# Substitutions in a minibinder against a DUF4365 domain-containing protein

The target, a DUF4365 domain-containing protein: MSGDLRPARRPWFARPMARAELLTGIRSTGLDVREVDRPADFASGFTVHVYPHVRILPSHSLRIVFAPGDPAVPRVHARGPDCPAHRNPDGSLCLWYPKDAPSRRWSPCDGGRLLVAIIVRHLRWESAYLATSIWPGFEAPHGHGSPGLDEQDQIIA

The starting 90-residue minibinder: MRDHLIMAADILVFLRELFPEFKGNLTPEEKEDAREEFREALNYVKSVLAEFEPEGDDDPDKPPTLQSFKEQYAVAEQYYEIMEKALAEE

Predicted structure:
């Protein structure tokens, strides 16, 4: 029997190249970004702040948090206008449905450019929802407490 | 070109912070990983700086950021040599 079990030694963001690649991917969209709250030990976390941008991110700044307990899953906090739906209880964005196949979710190898695209789309959907009470994208039937009207949120502008 | 310099600058900051971690409470396997991760990033910075060396822009008046990158790279290279020696000597 395999008695040589060694757990994963370090999360992806412990690698200097990987941290830099994420920042570069975000910058490739035209957004300004900085690492913030850097821990003494790289393996303890990776947090970045994304600044507002007149076209790309006009109403929010972002705090994106990666933690060692679930290192591939970003916790995204958008500072600015809030939305009563499609946010987690802690206020972070609910970007994907837990039942989605892993290939349908963002992973570190997808990079910062795709991560930004997912976030910006979500925030634009929030803005449309606040204006119309109609969520433009497909909704997952999870923790948002939404009525059956969510299935009608497929109206696309 | 500019994007590569910005990424190299980020990497140099990260390498400066990774070196103390190597000296800390890492397991032997984690130290080996950290050394390899350091070398990967150092090689990228080296390749970026090599792109500017052939242009012959070594004038003392060249932009302070390029000179600063060269100085930071030299420090990171010294850190890497220390890591290599420590792991080889056990």
């Amino acid at each position: 029997m395999s008695g040589d079990l060694r757990p994963a030694r370090r999360p992806w963001f412990a690698r200097p190249m990987a941290r830099a690649e994420l920042l570069t991917g975000i910058r490739s969209t035209g957004l300004d970004v900085r690492e913030v709250d850097r821990p003494a030990d790289f393996a303890s976390g990776f947090t970045v702040h994304v600044y507002p941008h007149v076209r790309i991110l006009p109403s929010h700044s972002l705090r994106i948090v990666f933690a060692p307990g679930d290192p591939a899953v970003p916790r995204v906090h958008a500072r600015g206008p809030d939305c009563p739906a499609h946010r987690n209880p802690d206020g972070s964005l609910c970007l994907w449905y837990p039942k989605d196949a892993p290939s349908r979710r963002w992973s570190p190898c997808d990079g910062g450019r795709l991560l930004v695209a997912i976030i910006v789309r979500h925030l634009r959907w929030e803005s449309a929802y606040l204006a119309t009470s109609i969520w433009p994208g497909f909704e997952a039937p999870h923790g948002h407490g939404s009525p059956g009207l969510d299935e009608q949120d497929q109206i696309i502008a | 070109m500019r994007d590569h310099l910005i990424m190299a600058a980020d990497i140099l900051v990260f390498l400066r912070e990774l070196f103390p971690e190597f000296k800390g409470n890492l397991t032997p396997e984690e130290k080996e990983d950290a050394r390899e991760e350091f070398r990967e990033a150092l090689n990228y910075v080296k390749s970026v700086l090599a792109e500017f060396e052939p242009e012959g822009d070594d004038d003392p008046d060249k932009p302070p950021t390029l000179q600063s990158f060269k100085e930071q790279y030299a420090v990171a290279e010294q850190y890497y040599e220390i890591m290599e020696k420590a792991l080889a000597e056990e």

The target site has a hydrophobic patch of P16, M17, A20, L23 and F42, bordered by arginines including R9, R10, R15 and R27. The binder meets it with its first two helices.

Every structure and every effect on binding here is a computed prediction, with nothing measured. Each variant carries substitutions in the binder and is compared with the reference, the best design so far.

## E to Y at position 21

Q: How does E to Y at position 21 affect the bound state?

A: It is predicted to be greatly destabilised. Binder E21, in helix 1, forms a salt bridge with target R10 and hydrogen-bonds to the target's F42 backbone. Losing these may explain why this variant cannot be placed reliably.

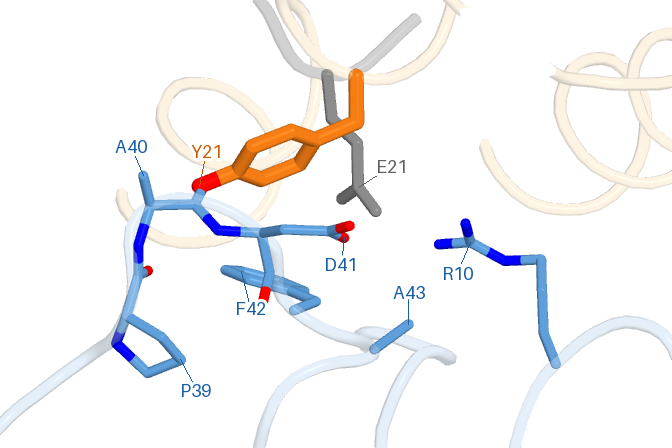
E to Y at position 21, overlaid on the reference pose near target R10 and F42, with the old side chain gray, the new orange and target residues blue. Here and below, any dashes link polar atoms that lie close in one sampled model; some don't hold up in repeat predictions, and the text doesn't count them.

## D to N at position 10

Q: Does D to N at position 10 make a poorer binder?

A: Yes, a far poorer one in the prediction. Binder D10, in helix 1, pairs with target R27. Asparagine is similar in shape but neutral, and docking becomes uncertain, suggesting that the charge matters.

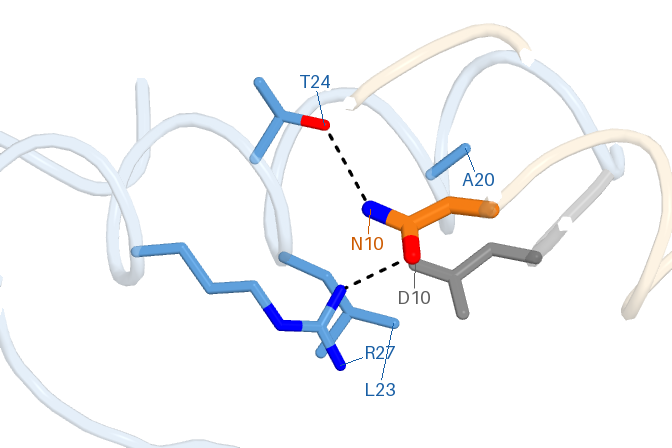
D to N at position 10, near target L23 and R27.

## M to F at position 7

Q: What would you expect from M to F at position 7?

A: Expect much weaker binding, with no dependable arrangement. From helix 1, methionine lies against target M17, A20, E21 and T24, where a rigid ring may not fit.

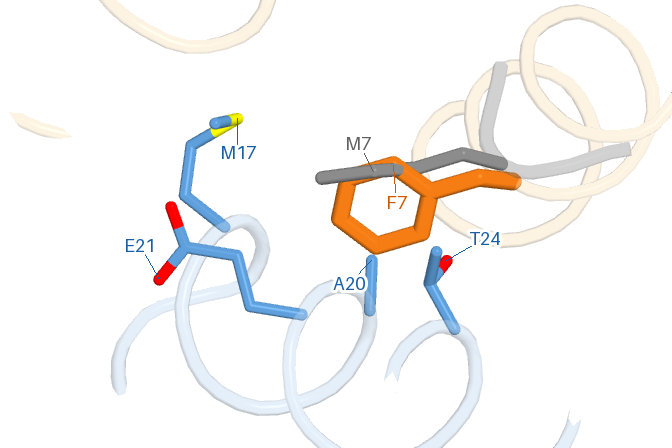
M to F at position 7, overlaid near target M17 and A20.

## A to G at position 41

Q: Does A to G at position 41 tighten binding?

A: Yes, predicted binding is tighter, and this becomes the reference. This helix 2 position loses steady contact with target M17, while binder E17, E21 and E37 gain packing against target R38, F42 and R10, respectively. Removing the methyl group perhaps lets the helices settle differently.

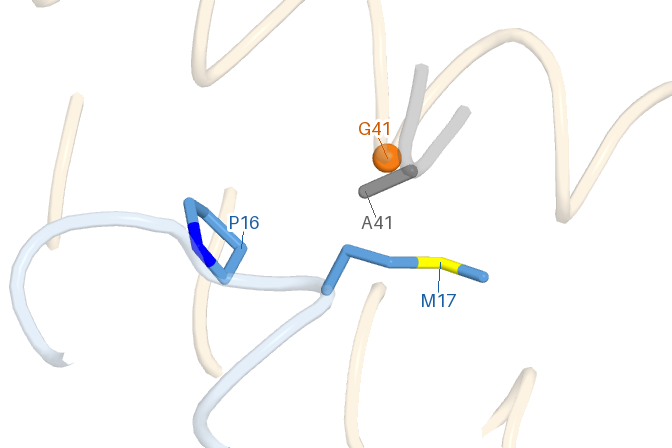
A to G at position 41, near target P16 and M17.

## L to I at position 18, L to Y at position 26

Q: Should we prioritize L to I at position 18 with L to Y at position 26?

A: No, predicted binding falls. In helix 1, isoleucine keeps target P16 and adds F42. Loop position 26 goes from grazing target R10 to resting against target D41. However, binder E21 loses its bridge to target R10, among other losses that may outweigh these gains.

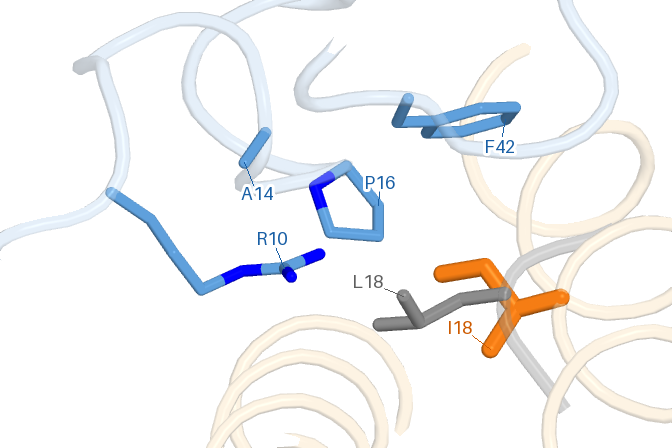
L to I at position 18, near target P16 and F42.

## I to A at position 11

Q: How does I to A at position 11 compare with the reference?

A: It is predicted to underperform badly, and its placement is unreliable. This helix 1 isoleucine covers target M17 and A20, a nonpolar surface that alanine is probably too small to bury.

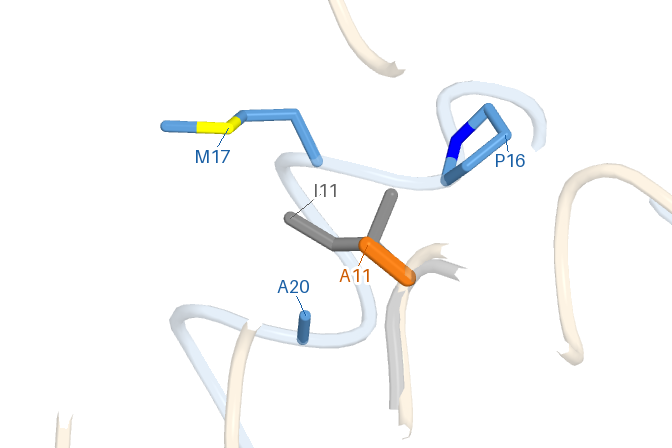
I to A at position 11, overlaid near target M17 and A20.

## E to Q at position 17, E to K at position 21

Q: What do E to Q at position 17 and E to K at position 21 do to the bound state?

A: The modelled complex is strongly destabilised and poorly defined. In the reference, binder E17 lies against target R38 and F42, and binder E21 pairs with target R10. Removing one charge and reversing another plausibly suits these arginines poorly.

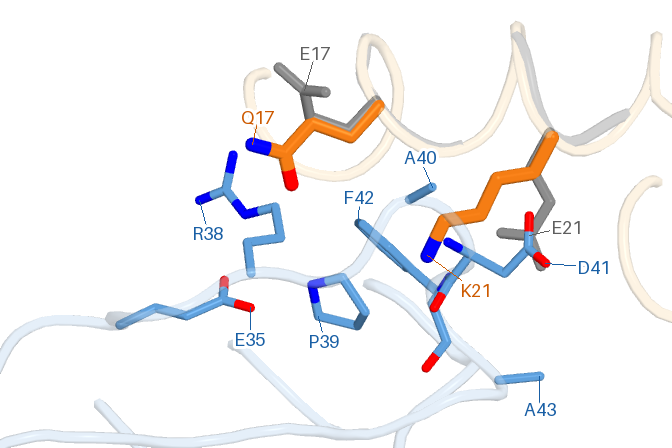
E to Q at position 17 and E to K at position 21, overlaid near target R38 and F42.

## E to Y at position 21, with G41 present

Q: With binder G41 in place, does E to Y at position 21 make a poorer binder?

A: Yes, it is again predicted to be far poorer, with uncertain docking. Glycine apparently does not compensate for giving up the salt bridge to target R10.

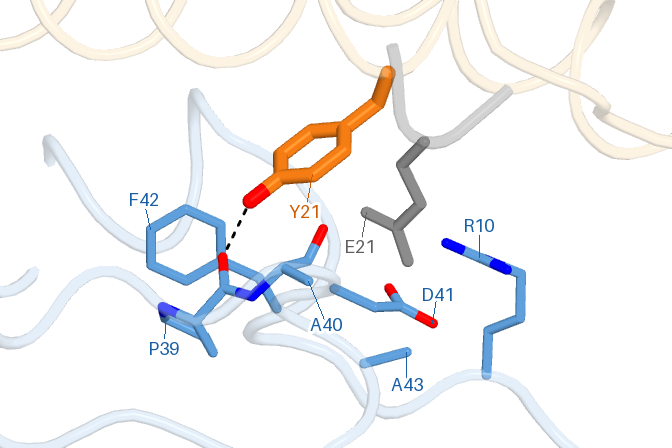
E to Y at position 21, near target R10, D41 and F42.

## M to N at position 7, E to Y at position 29

Q: What would you expect from M to N at position 7 with E to Y at position 29?

A: Expect much weaker binding and no trustworthy placement. Polar asparagine probably suits target M17 and A20 less well than methionine does. Binder E29, in helix 2, touches target R9 and makes a backbone hydrogen bond with it, so either substitution could be responsible.

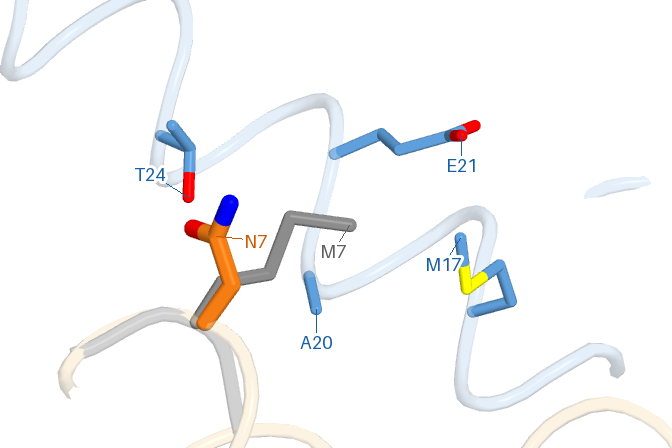
M to N at position 7, overlaid near target M17 and A20.

## M to F at position 7, with G41 present

Q: Does M to F at position 7 tighten binding in the G41 reference?

A: No, predicted binding is far looser, and the complex is again unresolved. Methionine still meets target M17, A20 and E21 in the reference, a surface that seems to favor its flexibility.

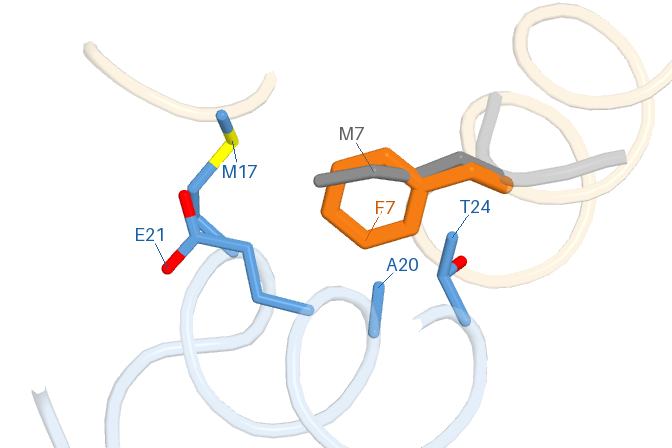
M to F at position 7, overlaid near target M17, A20 and E21.

## E to N at position 21

Q: Is E to N at position 21 worth prioritizing?

A: No, predicted binding falls sharply, leaving no convincing pose. Shorter and neutral, asparagine probably cannot replace glutamate's links to target R10 and F42.

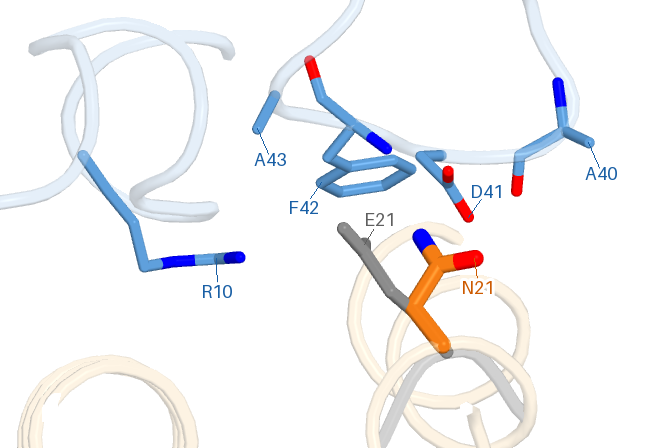
E to N at position 21, overlaid near target R10 and F42.

## V to Y at position 13, L to I at position 15

Q: How does V to Y at position 13 with L to I at position 15 fare?

A: It is predicted to fall far below the reference, with no settled placement. In helix 1, V13 only brushes target R38, while L15 rests against target P16. Tyrosine's bulk or isoleucine's branching near the backbone could disturb the fit.

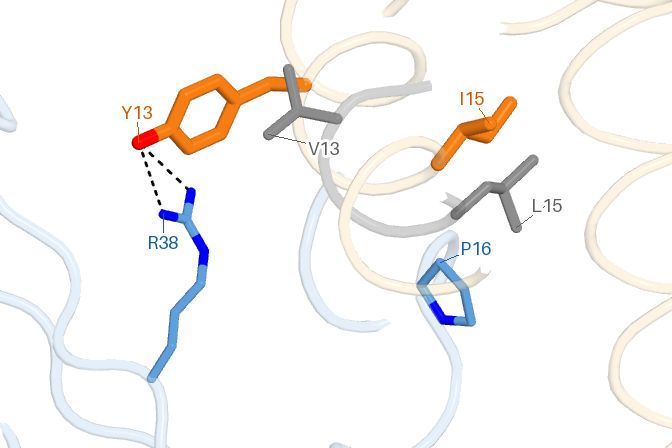
V to Y at position 13 and L to I at position 15, near target P16 and R38.

## E to D at position 37

Q: How does E to D at position 37 affect the bound state?

A: It is predicted to be stabilised, and this becomes the reference. The shorter helix 2 acid keeps its salt bridge to target R10 and contact with R15, but leaves target A14. Binder E17 also approaches the like-charged target E35, so the contacts do not readily explain the gain.

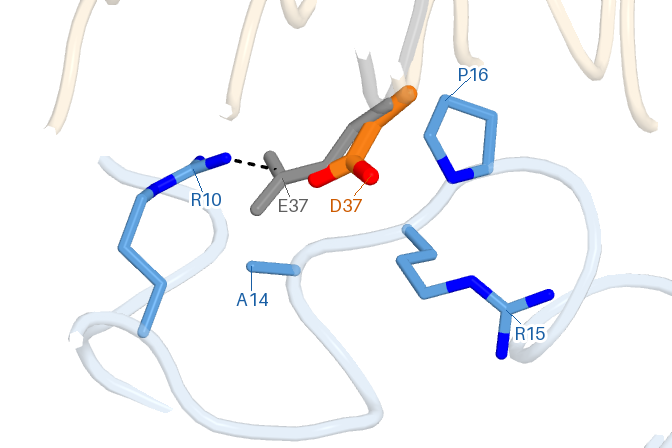
E to D at position 37, near target R10, A14 and R15.

## E to Y at position 21, E to L at position 55

Q: Does E to Y at position 21 with E to L at position 55 make a poorer binder?

A: No, it is predicted to bind better, and both substitutions enter the reference. Tyrosine lies against target D41, F42 and A43, giving up the R10 bridge and F42 hydrogen bond but removing a like charge beside D41. Binder I6, D10 and F14 gain contact with target R27, L23 and E35, respectively. Loop position 55 has no lasting target contact before or after.

Tyrosine fares badly in the earlier backgrounds, so its acceptance here may depend on binder D37, L55 or both. No variant separates these possibilities.

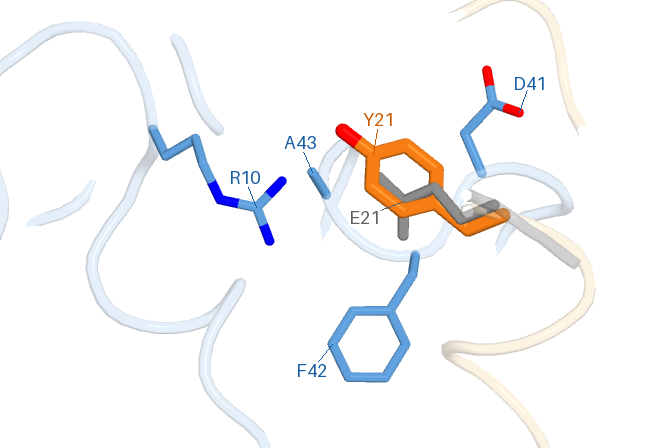
E to Y at position 21, near target D41, F42 and A43.

## I to L at position 6, E to D at position 40

Q: What would you expect from I to L at position 6 with E to D at position 40?

A: Expect much weaker binding. In helix 1, leucine loses isoleucine's hold on target R27. In helix 2, aspartate loses the bridge to target R15 and scarcely reaches M17, probably because it is shorter. Either loss could matter.

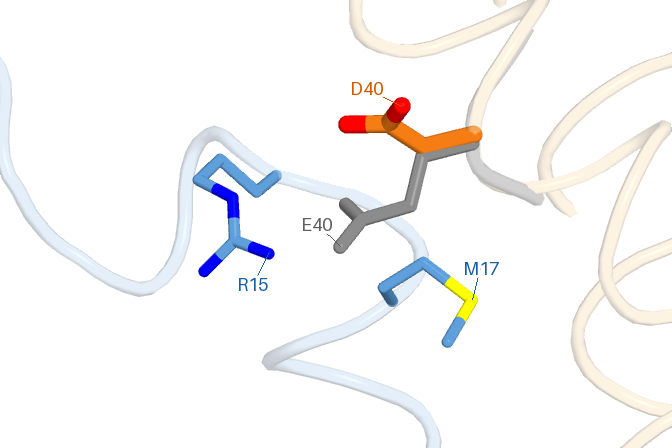
E to D at position 40, near target R15 and M17.

## I to Q at position 6, Y to K at position 21

Q: Does I to Q at position 6 with Y to K at position 21 tighten binding?

A: No, predicted binding is looser. Glutamine still touches target R27, but lysine exchanges tyrosine's contacts for target A40, hydrogen-bonding to its backbone. Binder E17 also loses a salt bridge to target R19, which may contribute.

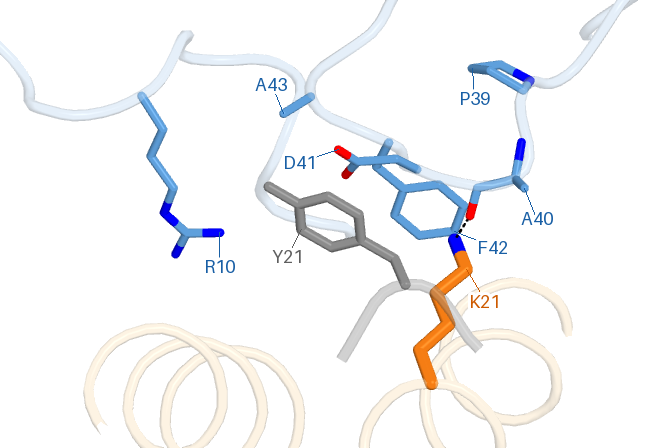
Y to K at position 21, near target A40, D41 and F42.

## What this target wants

The best design carries A to G at position 41, E to D at position 37, E to Y at position 21 and E to L at position 55. Its interface is confidently modelled, and it is predicted to bind far better than the start.

Its sequence: MRDHLIMAADILVFLRELFPYFKGNLTPEEKEDAREDFREGLNYVKSVLAEFEPLGDDDPDKPPTLQSFKEQYAVAEQYYEIMEKALAEE

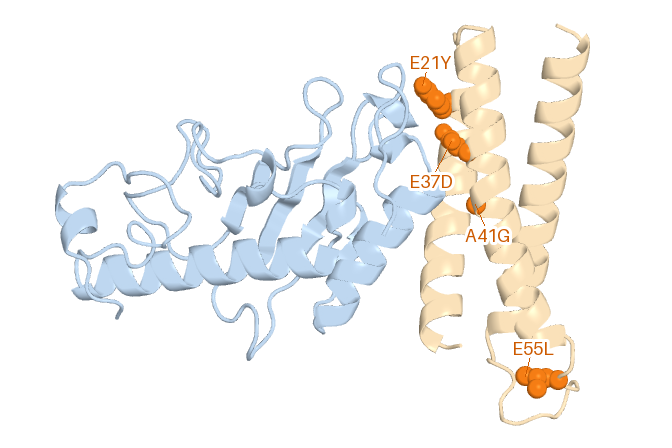
The final complex, with the target pale blue, the binder pale orange and substituted side chains as orange spheres.

The predictions favor a nonpolar helix 1 face over the target's hydrophobic patch: flexible M7, bulky aliphatic I11, L15 and L18, and aromatic F14, whose role is inferred from contacts alone. Around it they favor acids, with binder D10 meeting target R27, E17 meeting R19 and R38, D33 meeting R9, D37 meeting R6 and R10, and E40 meeting R15. Glycine is preferred to alanine at binder position 41, and tyrosine at 21 is favored only alongside D37 and L55.

In the binder, the predictions argue against neutralising D10, shrinking I11 or putting phenylalanine at position 7. They also caution against lysine at 21 and a shorter acid at 40, though these appear only in paired substitutions.